The target is a thioesterase from an Acidobacteriota bacterium.

Target sequence: MGVVYHTNFLVYFEIGRTDYFRQFGWTYRQMESDDVFMPVIECHCHYYVPARYDDELDVVTRLEMTSRLKLKFSYEVFRKGDEKLIAEGYTIHVSINSTGKPCKIPAVYLEALKQGTSE

Starting nanobody binder, numbered sequentially along the chain: EVQLLESGGGEVQPGGSLRLSCAASGFTFSNYLMSWYRQAPGKQREWVSTIKKDGGTNYAESVKGRFTISRDNAKNTLYLQMSSLRAEDTAVYYCAKSRLDPSGVVRTNGNLMYWGQGTLVTVKP

Here is the predicted structure of the unmutated complex.
């Protein structure tokens, strides 16, 4: 099969938001050690052009919204060679603790992340 | 091309202090988050501190209260003031440029990280 399955783009989105957090010095492992978990509660992906396994893809990630409990990321996936928009979408995440209950995103994370939003 | 040059490392006794500097060129320094990372022998590189465009700062718990990150945008220079140094602070320290651009996006395409060459800090036993 030479075409990327649609679910693979959710993995690309995860790679992009992981890289986004890394710009602030954070990893999912570090956040989980602070009892902060950010599961996806909503996702959307729109596919414009099929991509093949050997295509080099760029993921462009933006933090669209923060609140005390939620984050929204948006994504655009481009083919590197011709800069063709392959797919776009978003994910919405909720902050929970290790018991699965909603918890506030710690202020230290929120204050750092506000640099990444247009607001 | 992005260039980052760390300096200020050396040997120090426990409880001592050092100030690291990172000279930056090849980009508009004031527009980017800047960070320090460190790597002890045989360990993975770990985050130490980040300073935002507006001067706001964040620190790893292991260094909070002992290290101070700062920047001089007029000199394109990032600093790390380290005090109350401990043996476990022994590492090569790296300056890193954020890939979060001024418009608020991160483009991810593999292993593109902007690192300096590093400067060694040794805290004697």
């Amino acid at each position: 099969m030479g075409v990327v399955y649609h679910t693979n783009f959710l993995v690309y989105f995860e790679i992009g938001r992981t890289d986004y957090f890394r710009q602030f010095g954070w990893t999912y492992r570090q956040m989980e050690s602070d009892d902060v978990f950010m599961p996806v509660i909503e996702c959307h992906c729109h596919y414009y052009v099929p991509a093949r396994y050997d295509d080099e893809l760029d993921v462009v990630t933006r933090l669209e919204m923060t609140s005390r409990l939620k984050l929204k990321f948006s994504y655009e996936v481009f083919r590197k060679g011709d800069e063709k928009l392959i797919a776009e979408g978003y994910t919405i995440h909720v902050s929970i603790n290790s018991t699965g209950k909603p918890c506030k995103i710690p202020a230290v994370y929120l204050e750092a992340l506000k640099q990444g939003t247009s607001e | 091309e992005v260039q980052l040059l760390e300096s200020g490392g050396g040997e120090v006794q426990p409880g001592g202090s050092l100030r690291l500097s990172c000279a930056a060129s090849g980009f508009t320094f004031s527009n980017y988050l800047m960070s320090w990372y460190r790597q002890a022998p045989g360990k993975q590189r770990e985050w130490v501190s980040t300073i935002k465009k507006d001067g706001g700062t964040n620190y790893a718990e292991s260094v909070k209260g002992r290290f101070t990150i700062s920047r001089d945008n007029a000199k394109n220079t990032l600093y790390l003031q380290m005090s109350s140094l401990r043996a476990e602070d022994t590492a090569v320290y790296y300056c890193a440029k954020s890939r979060l651009d001024p418009s608020g996006v991160v483009r991810t395409n593999g292993n593109l990280m902007y690192w300096g060459q590093g400067t060694l800090v040794t805290v004697k036993p």

All structures and binding changes described here are computational predictions, not measurements.

## Mutant 1: S98->R

Binder S98, in CDR3, hydrogen-bonds to target Q23. If S98->R is made, the parent sequence is predicted to remain by far the better binder. The mutant cannot be placed reliably on the target, perhaps because a long, charged arginine does not fit where serine makes its short hydrogen bond.

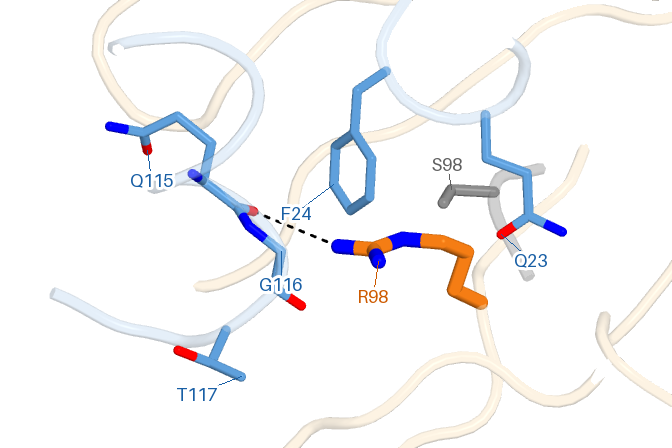
S98->R near target Q23, F24 and Q115, with the old side chain in gray, the new one in orange and target residues in blue. The close-ups each come from a single predicted structure, whose polar contacts are dashed; a bond that most other predictions lack is treated as absent in the text.

## Mutant 2: V106->L

In CDR3, V106 rests against target D19, Y20 and Q23 and forms a backbone hydrogen bond with target T61. In short, V106->L is predicted to bind better. Leucine keeps the same partners and probably fills the space among them more snugly, although binder V105 loses contact with target V60. This mutant becomes the parent sequence.

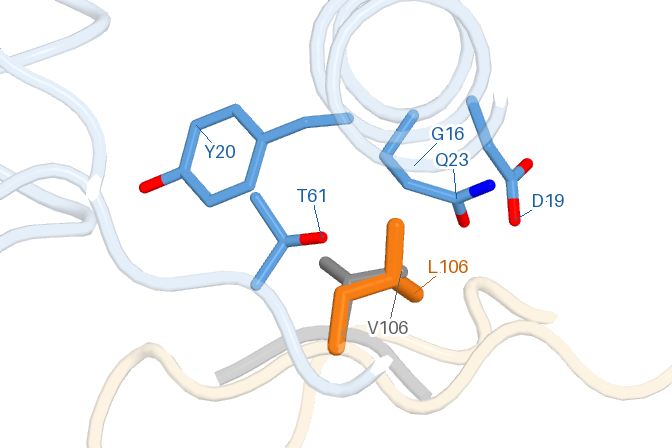
V106->L among target D19, Y20, Q23 and T61.

## Mutant 3: L106->E

Glutamate now replaces the leucine lying against target D19, Y20 and Q23. L106->E gives a much worse predicted binder. No dependable binding arrangement emerges, and a likely reason is the cost of burying a negative charge beside the target's acidic D19.

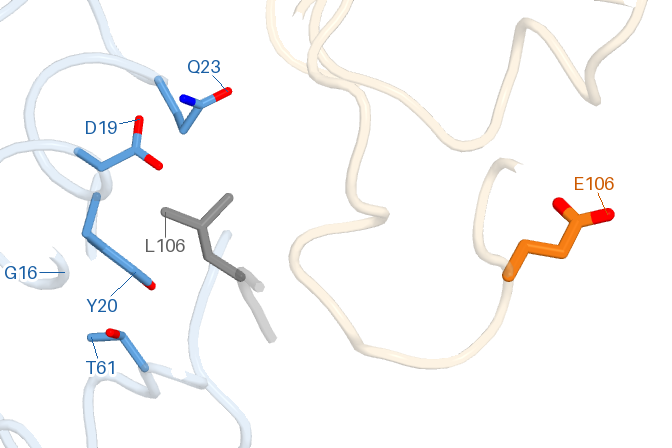
L106->E, overlaid on the parent's pose, with target D19, Y20, Q23 and T61.

## Mutant 4: S98->W

Tryptophan replaces the CDR3 serine that hydrogen-bonds to target Q23. The computed effect of S98->W on binding is strongly detrimental. The geometry of the complex becomes uncertain. The bulky ring probably crowds the site, and it lacks serine's hydroxyl.

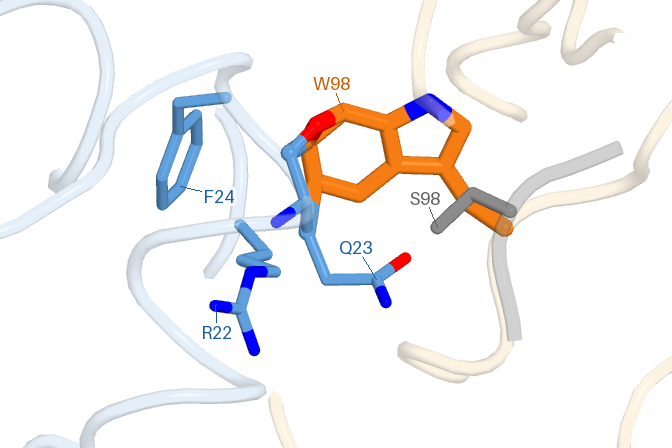
S98->W beside target R22, Q23 and F24.

## Mutant 5: M113->F

M113, in CDR3, makes no consistent contact with the target. The verdict on M113->F is improved predicted binding. Phenylalanine lies against target Q23, while binder R99 loses its salt bridge to target D19. A flat, rigid ring may offer the glutamine a better packing surface than an aliphatic chain does. The mutation joins V106->L in the parent sequence.

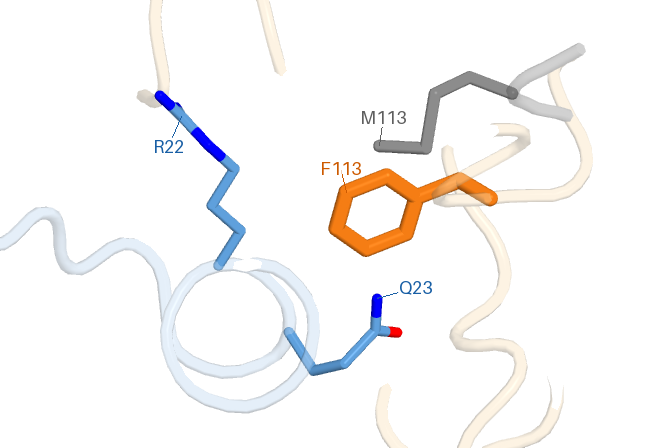
M113->F beside target R22 and Q23.

## Mutant 6: R107->K

Consider R107->K, at a CDR3 arginine that touches target D58, V60 and F78 and forms salt bridges with D58 and E83. The mutation is predicted to hurt binding. Lysine retains the contacts with D58 and V60 but loses F78 and E83. Charge alone seems insufficient, since arginine's broad guanidinium group can span acidic partners that lysine's amine apparently cannot.

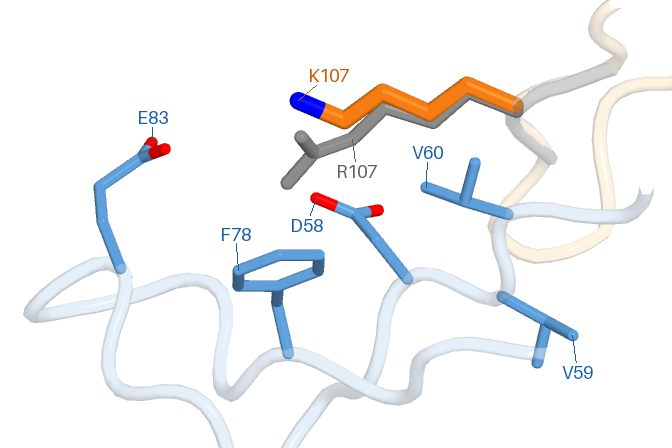
R107->K with target D58, V60, F78 and E83.

## Mutant 7: L106->I

Binder L106, nestled against target D19, Y20 and Q23, is exchanged for its isomer. If L106->I is adopted, the mutant is expected to bind far less well than the parent sequence. Yet isoleucine keeps leucine's contacts and adds packing against target T61, and binder R99 regains its salt bridge to target D19. The contacts do not explain the loss, though branching next to the backbone, as in valine, may suit this site less well.

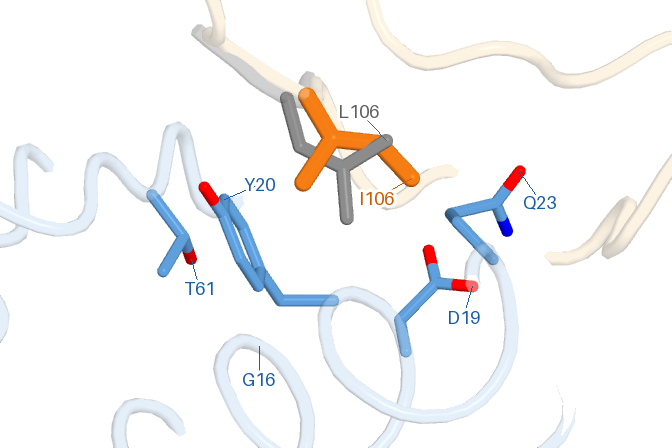
L106->I among target D19, Y20, Q23 and T61.

## Mutant 8: N109->H

N109, in CDR3, leans on D58 in a target strand. In brief, N109->H is predicted to bind much worse. The mutant has no well-defined placement on the target, so the cause is uncertain, but the histidine ring may be too large for the space asparagine occupies.

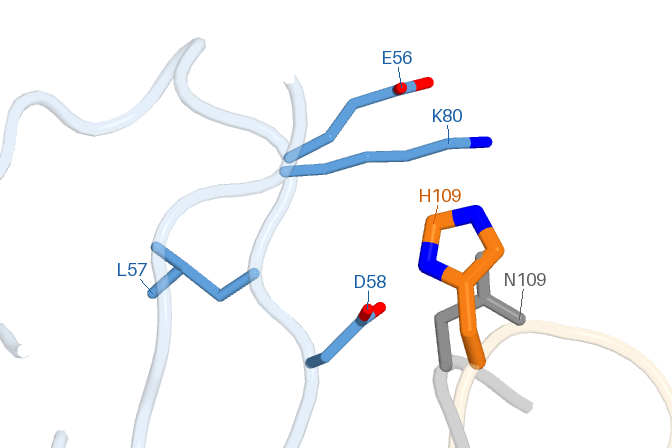
N109->H near target E56, L57, D58 and K80.

## Mutant 9: F113->L

Leucine replaces the CDR3 phenylalanine that covers target Q23. F113->L yields a far worse binder in the model. Leucine only grazes Q23. Binder L112 also loses contact with target D19 and R22, and binder D54 loses its hydrogen bond to target Q115, although the salt bridge from binder R99 to D19 returns. The aromatic ring may therefore support the neighboring loop in a way that leucine cannot.

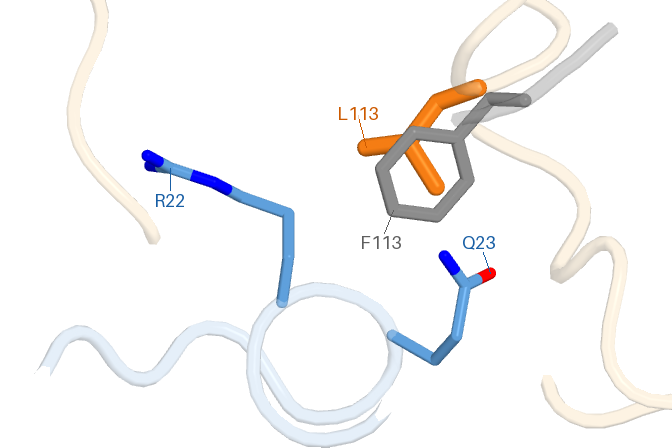
F113->L beside target R22 and Q23.

## Mutant 10: K52->L

K52, in CDR2, contacts A112 and Q115 on a target helix. The predicted effect of K52->L on binding is favorable. Leucine packs against target F24 and A112. In addition, binder K53 gains a hydrogen bond to the backbone of target Q115, and binder L100 gains contact with target Q23. The nonpolar patch plausibly accepts leucine more readily than a charged lysine. This mutation is carried forward in the parent sequence.

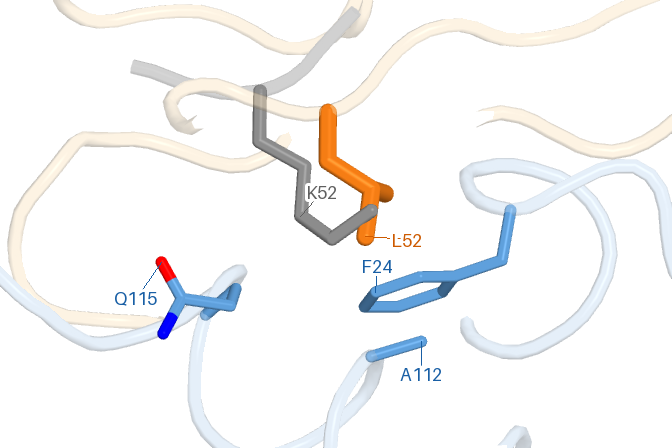
K52->L with target F24, A112 and Q115.

## Mutant 11: L33->I

L33, in CDR1, touches target Q23 and F24. The verdict on L33->I is that predicted binding holds about steady. Isoleucine keeps F24 and gives up Q23, which suggests that nonpolar contact with the aromatic ring is enough here. The parent sequence retains leucine.

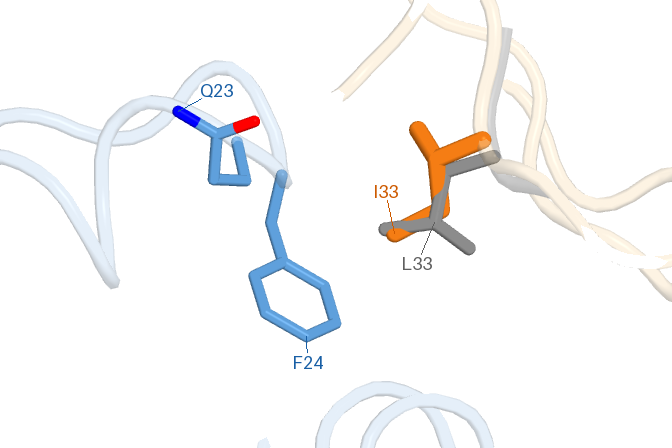
L33->I beside target Q23 and F24.

## Mutant 12: R99->L

Take R99->L, at a CDR3 residue whose backbone hydrogen-bonds to target Q23. The mutation leaves computed binding essentially unchanged. Leucine preserves that bond, while binder N109 gains a hydrogen bond to target D58 and binder T108 loses its packing against target D19. Position 99 seems to act mainly through its backbone. The mutation is not kept.

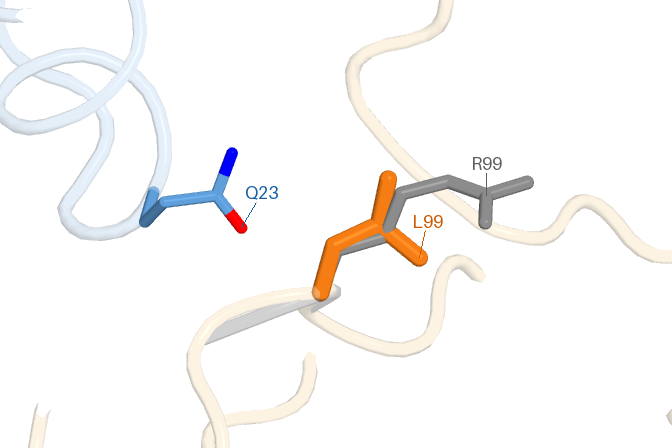
R99->L beside target Q23.

## Mutant 13: L112->P

Binder L112, in CDR3, lies against target D19 and R22, and its backbone hydrogen-bonds to target Q23. If L112->P is introduced, the mutant is expected roughly to match the parent sequence in binding. Proline keeps D19 and the hydrogen bond but loses R22, and binder L52 loses target F24. Binder F113 now reaches R22, which may compensate. The parent sequence stands.

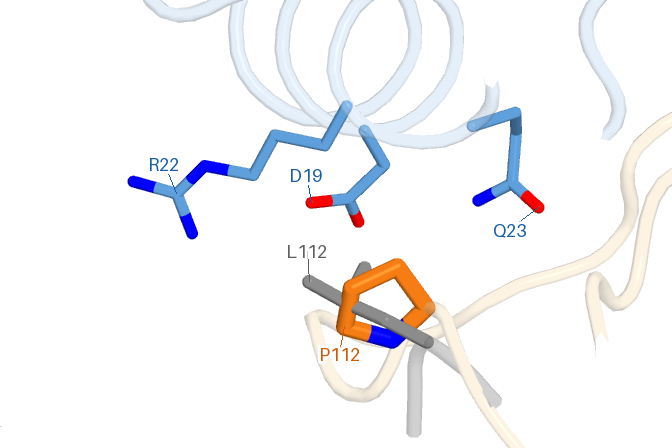
L112->P with target D19, R22 and Q23.

## Mutant 14: S98->E

Glutamate takes the place of binder S98, a hydrogen-bonding partner of target Q23. Put briefly, S98->E is predicted to weaken binding greatly. The model finds no convincing way to dock the mutant. Because basic, aromatic and acidic replacements all fare badly, their greater size is the likeliest common cause.

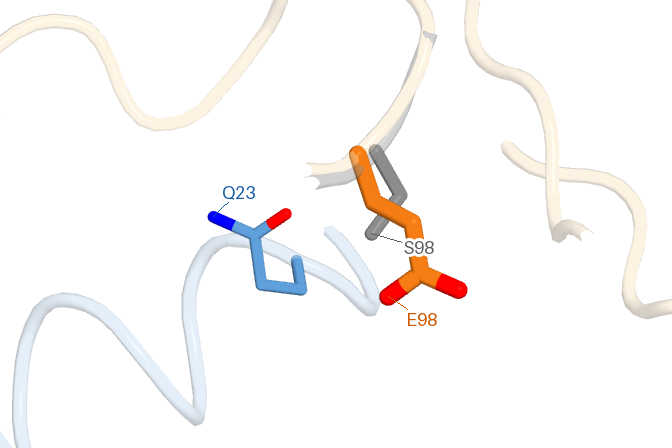
S98->E, overlaid on the parent's pose, beside target Q23.

## Mutant 15: L112->Y

Tyrosine replaces binder L112, which contacts target D19 and R22 and bonds to Q23 through its backbone. L112->Y brings little change in predicted binding. All these interactions persist, and binder F113 adds contact with R22. Since leucine, proline and tyrosine perform alike, their shared backbone bond may matter more than side-chain shape. The parent sequence keeps leucine.

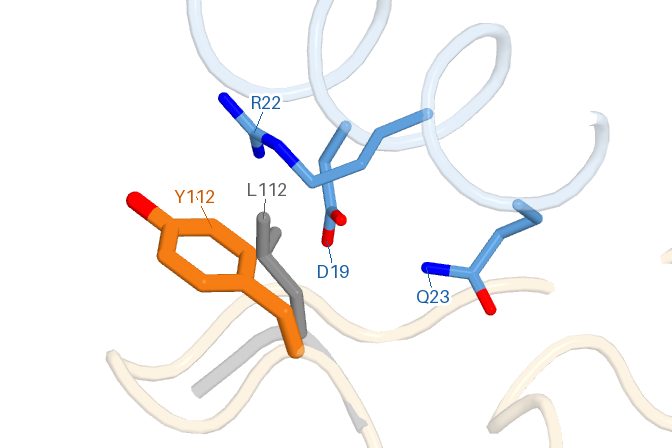
L112->Y with target D19, R22 and Q23.

## Mutant 16: T108->R

T108, in CDR3, touches target D19 and pairs backbone to backbone with target V59. The modeled effect of T108->R on binding is detrimental. Arginine keeps these interactions, reaches target I15 and forms a salt bridge with D19. However, binder R107 and N109 no longer pack against target D58, and binder L100 loses target G116. Accommodating the long side chain appears to cost more than the salt bridge returns.

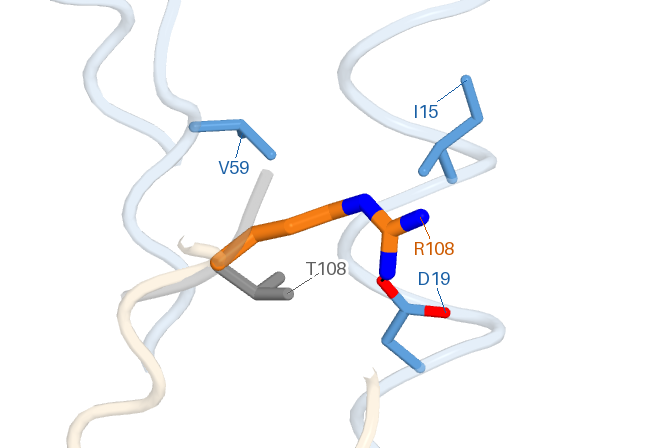
T108->R with target I15, D19 and V59.

## The resulting design

The best design carries K52->L, V106->L and M113->F, and it is predicted to bind far better than the starting nanobody.

Final sequence: EVQLLESGGGEVQPGGSLRLSCAASGFTFSNYLMSWYRQAPGKQREWVSTILKDGGTNYAESVKGRFTISRDNAKNTLYLQMSSLRAEDTAVYYCAKSRLDPSGVLRTNGNLFYWGQGTLVTVKP

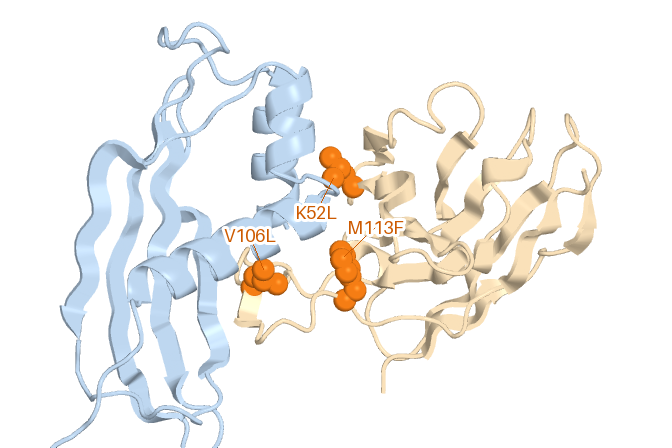
The whole final complex, with the target in pale blue, the binder in pale orange and the mutated side chains L52, L106 and F113 as orange spheres.

For this target, the predictions favor an interface carried mainly by CDR3. The backbone at binder positions 106 and 108 pairs with the target strand at T61 and V59, while much of the remaining loop gathers around the helix bearing D19, Y20 and Q23. The preferred binder side chains are a small serine at 98, leucine at 106, an arginine at 107 that bridges target D58 and E83, compact threonine and asparagine at 108 and 109, and an aromatic phenylalanine at 113. Outside CDR3, nonpolar residues at 33 and 52 suit target F24. Binder positions 33, 99 and 112 tolerate the replacements tried.

The predictions argue against larger residues at 98, 108 and 109, glutamate or a beta-branched residue at 106, lysine at 107 and leucine at 113. They tend to favor a close fit over an added salt bridge, and even a conservative mutation can weaken predicted binding.